A nanobody against bacterial 30S ribosomal protein S23

We start with a nanobody that lies across the helices of bacterial 30S ribosomal protein S23, touching them mainly through its second binding loop, CDR2. The structures and binding effects are all computed rather than measured, and they may be mistaken.

The target: MELTKTIYAITEKFPKNETFGLSSQIQRAMVSVPSNIAEGALRQYKKEFLQFLHLARGSLGEVITQLEVAKELKYIDEETTISIGNKLEELMKMINGTIASLRKNHDLR

The starting nanobody: QVQLVESGGGLVQAGGSLRLSCAASGSISRAIIQGWYRQAPGKQRELVAAILFKLLTYYADSVKGRFTLSRDNAKNTVYLQMNSLKPEDTAVYYCNVGGGLDYWGQGTQVTVSS

Folding the sequences together gives this model.
Amino acid sequence: MELTKTIYAITEKFPKNETFGLSSQIQRAMVSVPSNIAEGALRQYKKEFLQFLHLARGSLGEVITQLEVAKELKYIDEETTISIGNKLEELMKMINGTIASLRKNHDLR
Amino acid sequence: QVQLVESGGGLVQAGGSLRLSCAASGSISRAIIQGWYRQAPGKQRELVAAILFKLLTYYADSVKGRFTLSRDNAKNTVYLQMNSLKPEDTAVYYCNVGGGLDYWGQGTQVTVSS
């Protein structure tokens, strides 16, 4: 399942008093991740792509942190938290790897 | 080297549907982006939909809810299902593998008549 859809499915099960609170906050942060990656990759300039990758990484970190809060509030169970957490960490690893790869190229291109 | 082969364009009435296909003939395991752009006459090329890091999907606001991007990993092919088509969707649609790679398809014309 696509990560954004998974996050929406998880957060839609939170208590209804969170619809405009934690649910909404996680959903907005999660949507920013693909938006920033797409924006950066379309620019074709390494410097711009790096900037957008950093923005995406920040939004992804926000999602991870807010899901940990949701777990501590018992809105999601441990198994679900581990499952989605592993996928989010996989994405973080790939973003970090791309940032590192783009920075190793000293050629000013 | 990667070659992209597009298919599925054509002429359709408003409200109709088309499915575009893009088959890749090589390894795209390092691709960050796999998706579709479009360019209408006299306009800048714009991103329509993309799979990002194989884990995320992006859609332009103008196509959300109408277009669906999917991937067949066994065939190394990406599909764009376009429903509820509008005349404003008329453009040449280009398949792209990007974000560290830069491969483009030849483009396929989609024309939506009133």

Numbering runs sequentially along each chain, without an antibody scheme. Every change is in the binder.

In CDR2, Phe53 sits among target Ile37, Leu53, Leu91, Met94, Ile95 and Thr98, with Leu52, Leu55 and Leu56 against nearby greasy surface. The backbones of binder Leu55 and Thr57 hydrogen-bond to target Leu3 and Glu2, respectively. CDR1 and the framework add some packing. This design is our first reference, the best so far against which a variant is judged.

The variant with Leu56 to Ile, Thr57 to Leu and Gly99 to Tyr is predicted to lower affinity. Ile56 keeps target Pro34 but loses Leu3 and Leu91, perhaps because it branches closer to the backbone. Tyr99 gains packing on target Lys46, Phe49 and Leu102, but the combination is not kept.

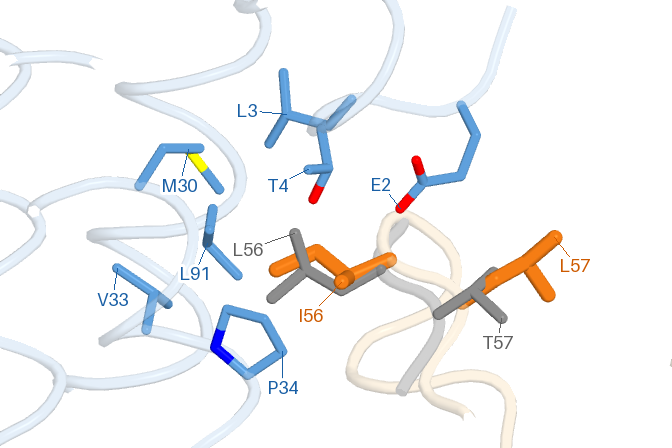
Leu56 to Ile and Thr57 to Leu near target Glu2, Leu3 and Pro34, with old side chains gray, new ones orange and target residues blue. Dashes in these pictures mark polar contacts in a single prediction; the text counts only contacts that most of the models share.

Changing Ile33 to Leu, Thr57 to Ile and Gly99 to Tyr seems, in the model, to do little. In CDR1, Leu33 only grazes target Ala41, while in CDR3, Tyr99 settles against target Phe49. The loss and gain may cancel, and the reference stays.

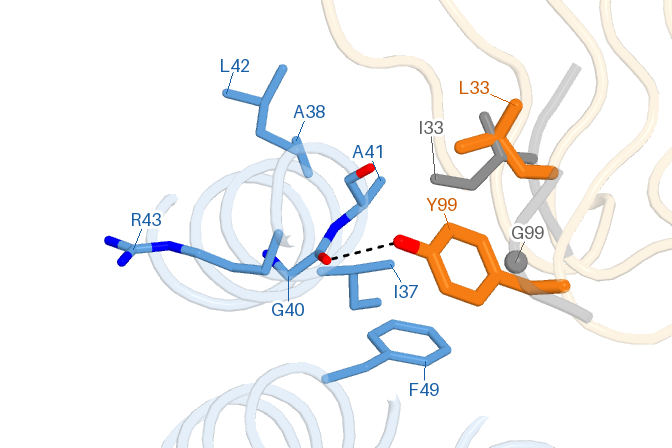
Gly99 to Tyr and Ile33 to Leu near target Ala41 and Phe49.

Ile33 to Asp, Leu52 to Phe and Leu55 to Trp together weaken predicted binding sharply. The model cannot place this binder reliably. A charge against target Ala41 could be responsible, as could large rings where leucines used to fit.

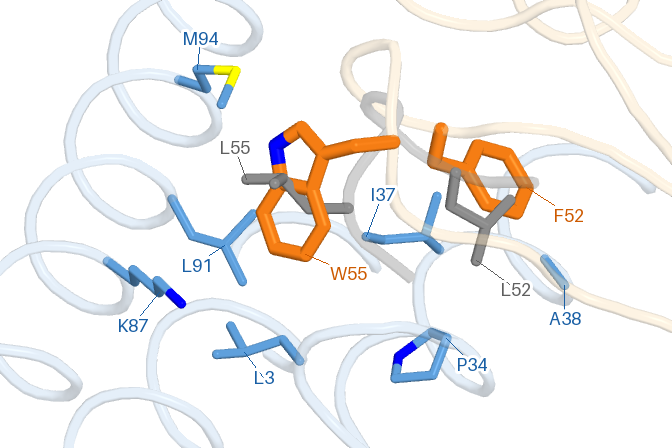
Leu55 to Trp and Leu52 to Phe near target Leu3, Pro34 and Met94.

Now take Leu52 to Arg, Thr57 to Ser and Tyr58 to Glu. The predicted call is much weaker binding. No dependable pose emerges. Leu52 covered target Pro34 and Ile37, and Tyr58 covered target Ala38, nonpolar surfaces that offer a charge little in exchange for the water it sheds.

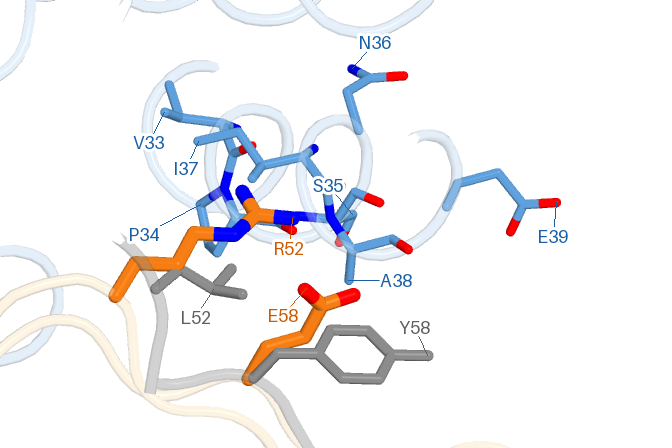
Leu52 to Arg and Tyr58 to Glu, laid onto the reference pose near target Pro34, Ile37 and Ala38.

Against the reference, the variant with Leu56 to Val, Tyr58 to Val and Gly99 to Arg roughly ties on predicted affinity. The binder shifts, and Val56 trades target Leu3 and Leu91 for Ile37. Val58 adds target Leu42, and Arg99 makes a backbone hydrogen bond with target Thr98. Such gains may offset the losses, and we keep the reference.

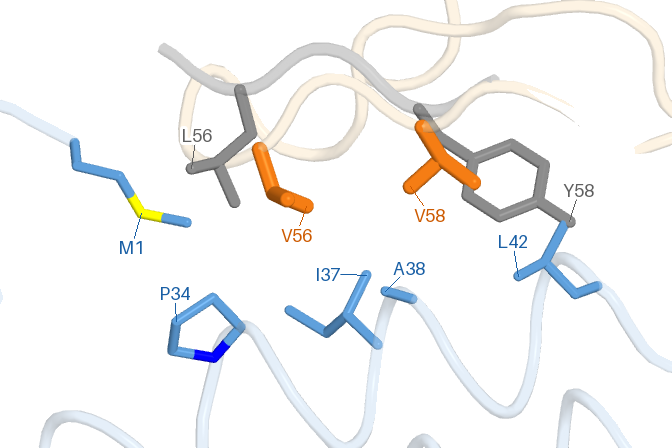
Leu56 to Val and Tyr58 to Val near target Pro34, Ile37 and Leu42, with the old binder laid onto the new pose.

With Ile33 to Leu, Tyr58 to Leu and Gly99 to Phe, the binder is expected to associate far less readily. Its placement becomes uncertain. Similar changes appeared in the tied variants, so the old contacts give no clear explanation.

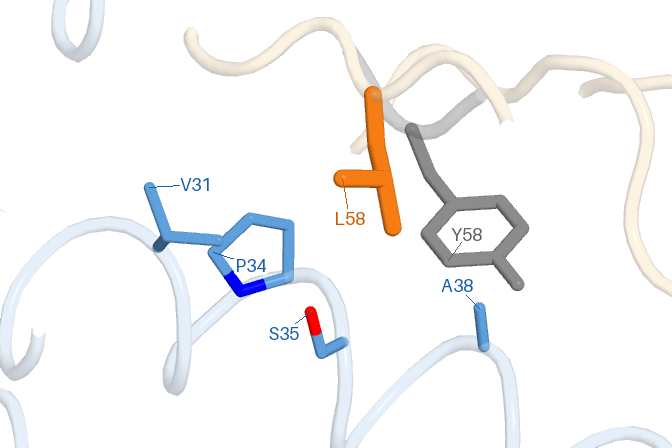
Tyr58 to Leu near target Pro34 and Ala38.

The variant with Ile33 to Gln, Phe53 to Tyr, Thr57 to Ile and Gly99 to Leu is predicted to lower affinity greatly. There is no trustworthy pose to inspect. One possibility is that the greasy pocket around Phe53 cannot satisfy an added hydroxyl.

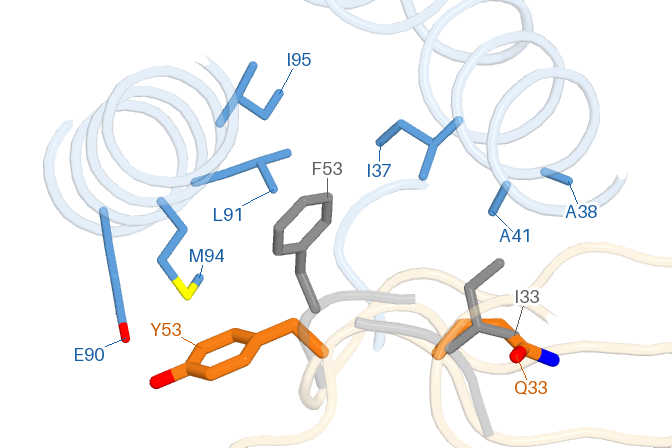
Phe53 to Tyr and Ile33 to Gln, laid onto the reference pose near target Ile37, Ala41 and Leu91.

Changing Ile32 to Gly, Leu52 to Tyr and Leu56 to Ala seems to hurt predicted binding badly. The model finds no convincing arrangement. Glycine and alanine remove carbon that touched target Thr98, Leu3 and Leu91, while tyrosine may crowd target Pro34.

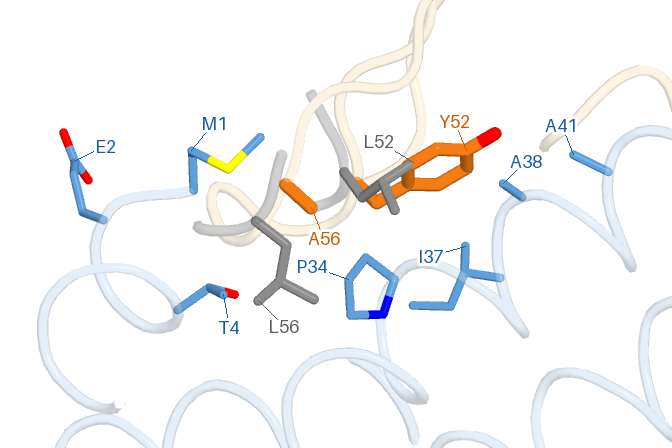
Leu56 to Ala and Leu52 to Tyr near target Pro34 and Ile37.

Arg30 to Gly, Thr57 to Ile, Gly100 to Leu and Leu101 to Val together improve predicted binding. Gly100 had no steady partner, but Leu100 rests on target Ser101 and Leu102. Target Lys46 gains a backbone hydrogen bond with binder Gly99 and a salt bridge with binder Asp102. Ile57 keeps the bond to target Glu2, and positions 30 and 101 still make no lasting contact. A better seated CDR3 is plausible, though no change is isolated. All four enter the new reference.

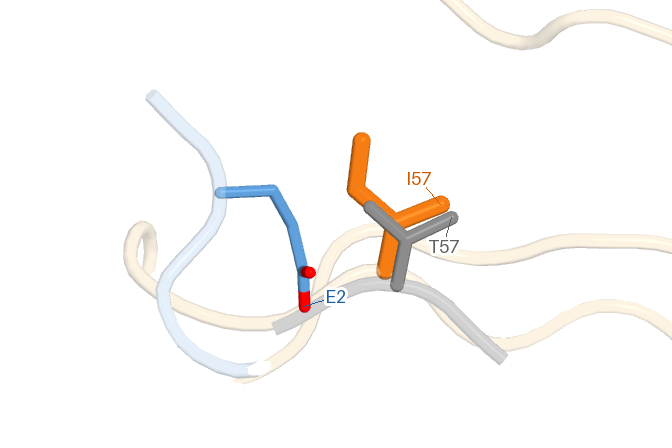
Thr57 to Ile beside target Glu2.

Now take Phe53 to Ser, Ile57 to Gln, Gly99 to Glu and Leu100 to Trp. The predicted call is greatly reduced binding. No pose is well supported. Serine would leave the Phe53 pocket largely empty, and tryptophan may be too bulky beside target Leu102.

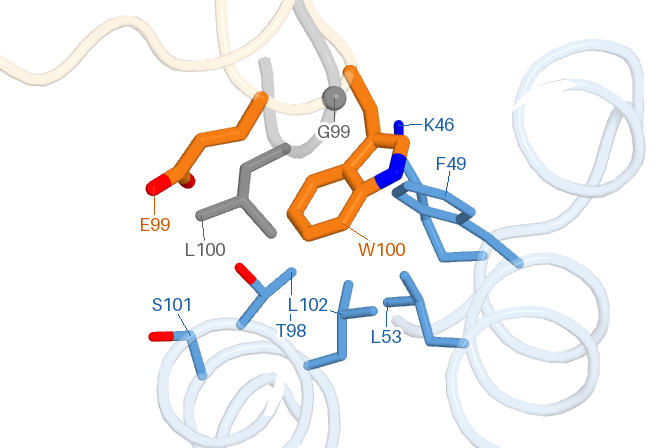
Leu100 to Trp and Gly99 to Glu, laid onto the reference pose near target Lys46, Phe49 and Leu102.

Against the reference, the variant with Leu52 to Val, Tyr58 to Lys and Asp102 to Tyr loses on predicted affinity. The shorter Val52 lets go of target Pro34, Lys58 trades packing on target Ala38 for a hydrogen bond to Ser35, and Tyr102 swaps the salt bridge for a bond to the backbone of target Ala41. Binder Leu47 and Phe53 also lose packing, which the new bonds apparently cannot repay.

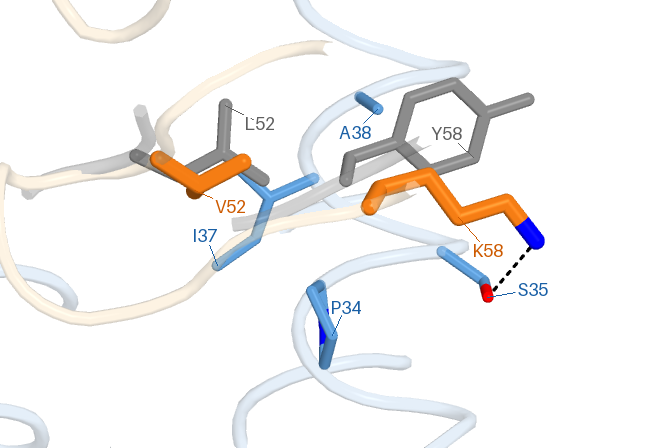
Leu52 to Val and Tyr58 to Lys near target Pro34, Ser35 and Ala38.

With Leu52 to Val, Phe53 to Ile, Leu56 to Lys and Gly99 to Glu, the binder is expected to associate much less readily. Its position is unresolved. Smaller side chains at 52 and 53 and a charge at 56 probably undermine the hydrophobic center.

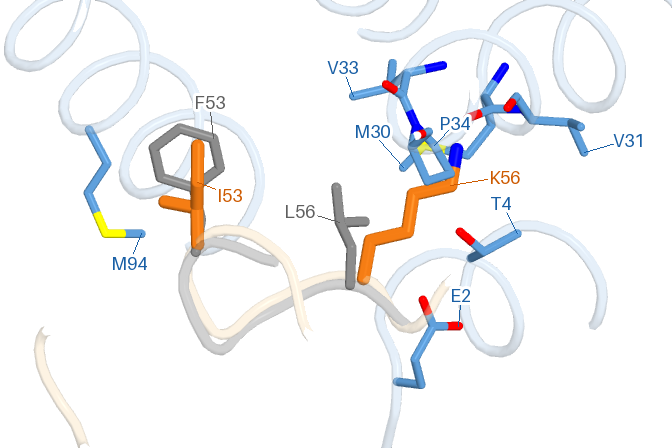
Phe53 to Ile and Leu56 to Lys, laid onto the reference pose near target Pro34 and Met94.

The variant with Ile32 to Asn, Leu52 to Arg, Phe53 to Tyr and Leu56 to Tyr is predicted to lower affinity steeply. It has no reliable docking. Each change adds polar atoms where a hydrocarbon side chain touched the target, and burying them may be costly.

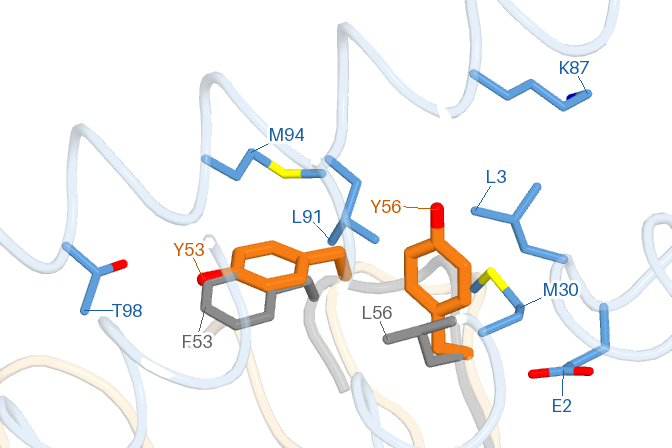
Phe53 to Tyr and Leu56 to Tyr, laid onto the reference pose near target Leu3, Leu91 and Met94.

Changing Ile32 to Val, Leu56 to His, Ile57 to Asn and Leu100 to Asp seems to hurt severely in the model. His56 leaves target Leu3 and Leu91, and the backbone bonds from binder positions 55 and 57 both disappear. Asp100 abandons target Ser101 and Leu102 to hydrogen-bond with Asn105 and His106. Val32 adds target Phe49, but the loosened CDR2 probably matters more.

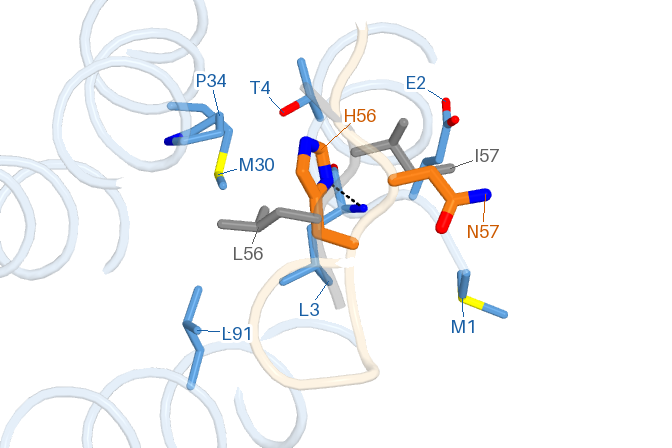
Leu56 to His and Ile57 to Asn near target Glu2, Leu3 and Pro34.

Leu52 to Met, Phe53 to His and Tyr58 to Asn together weaken predicted binding considerably. The model settles on no clear pose. Histidine keeps a ring at 53, but a smaller, polar one that may suit the pocket poorly.

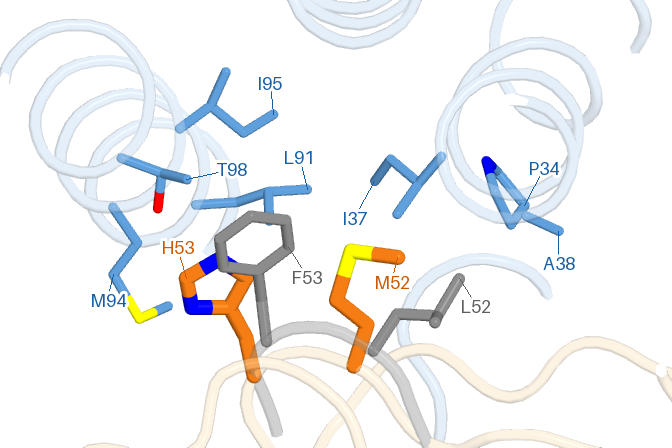
Phe53 to His and Leu52 to Met, laid onto the reference pose near target Ile37, Leu91 and Met94.

Now take Ile28 to Thr, Ile32 to Glu and Ile57 to Lys. The predicted call is enhanced binding. Glu32 keeps the packing on target Thr98 and adds a hydrogen bond to it. Lys57 preserves the backbone bond to target Glu2, and its charge may suit that acid, although no salt bridge appears. Position 28 stays clear of the target, while binder Ile33 gains target Phe49 and binder Leu100 gains target Thr98. The three changes share the credit and enter the new reference.

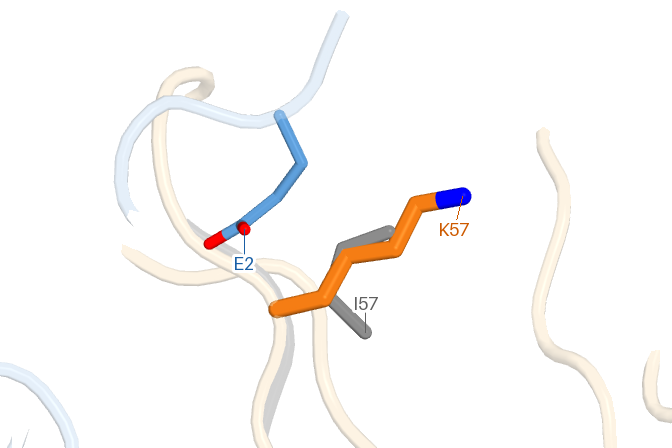
Ile57 to Lys beside target Glu2.

Against this reference, the variant with Ile33 to Val, Leu52 to Ala, Phe53 to His and Leu100 to Phe loses heavily on predicted affinity. No credible pose remains. Three side chains shrink where they met hydrophobic surface, which likely leaves gaps.

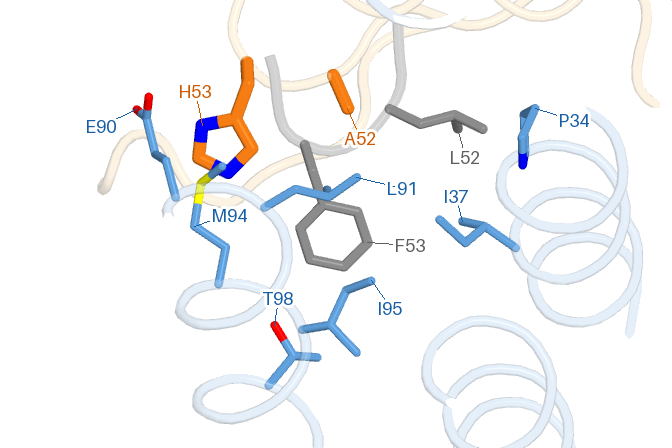
Phe53 to His and Leu52 to Ala, laid onto the reference pose near target Pro34, Ile37 and Leu91.

The best design overall therefore carries Thr28, Gly30, Glu32, Lys57, Leu100 and Val101. It is predicted to bind far better than the start, with a confidently modelled interface.

Its sequence: QVQLVESGGGLVQAGGSLRLSCAASGSTSGAEIQGWYRQAPGKQRELVAAILFKLLKYYADSVKGRFTLSRDNAKNTVYLQMNSLKPEDTAVYYCNVGGLVDYWGQGTQVTVSS

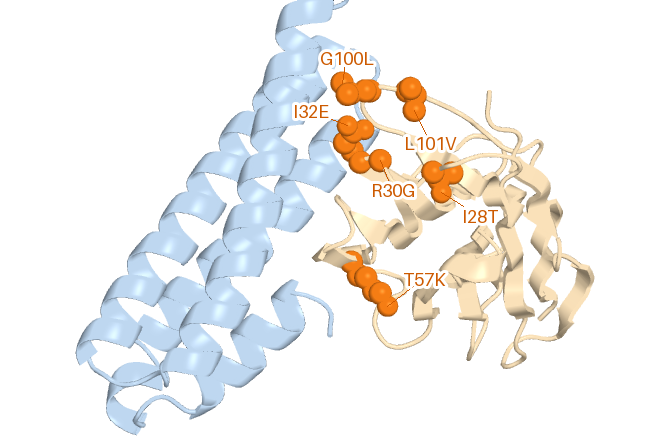
The final complex, with the target pale blue, the binder pale orange and the changed side chains as orange spheres.

So what does this target want? The predictions favor a hydrophobic CDR2, with Phe53 in the pocket around target Ile37, Leu91 and Met94, leucines at 52, 55 and 56, and backbone bonds to target Leu3 and Glu2. Binder Ile33, Tyr37, Leu47 and Tyr58 extend the packing across target Ala38, Ala41 and Leu42. Around that center, the favored combination has Glu32 bonding to target Thr98, Lys57 beside target Glu2, a small Gly99 by target Lys46, and Leu100 against target Leu102.

The predictions argue against shrinking, enlarging or adding polarity to the center. Every variant that replaces binder Leu52 or Phe53 fares worse, though always alongside other changes. New polar contacts look useful when the existing packing and backbone bonds survive, and a poor trade when they displace them.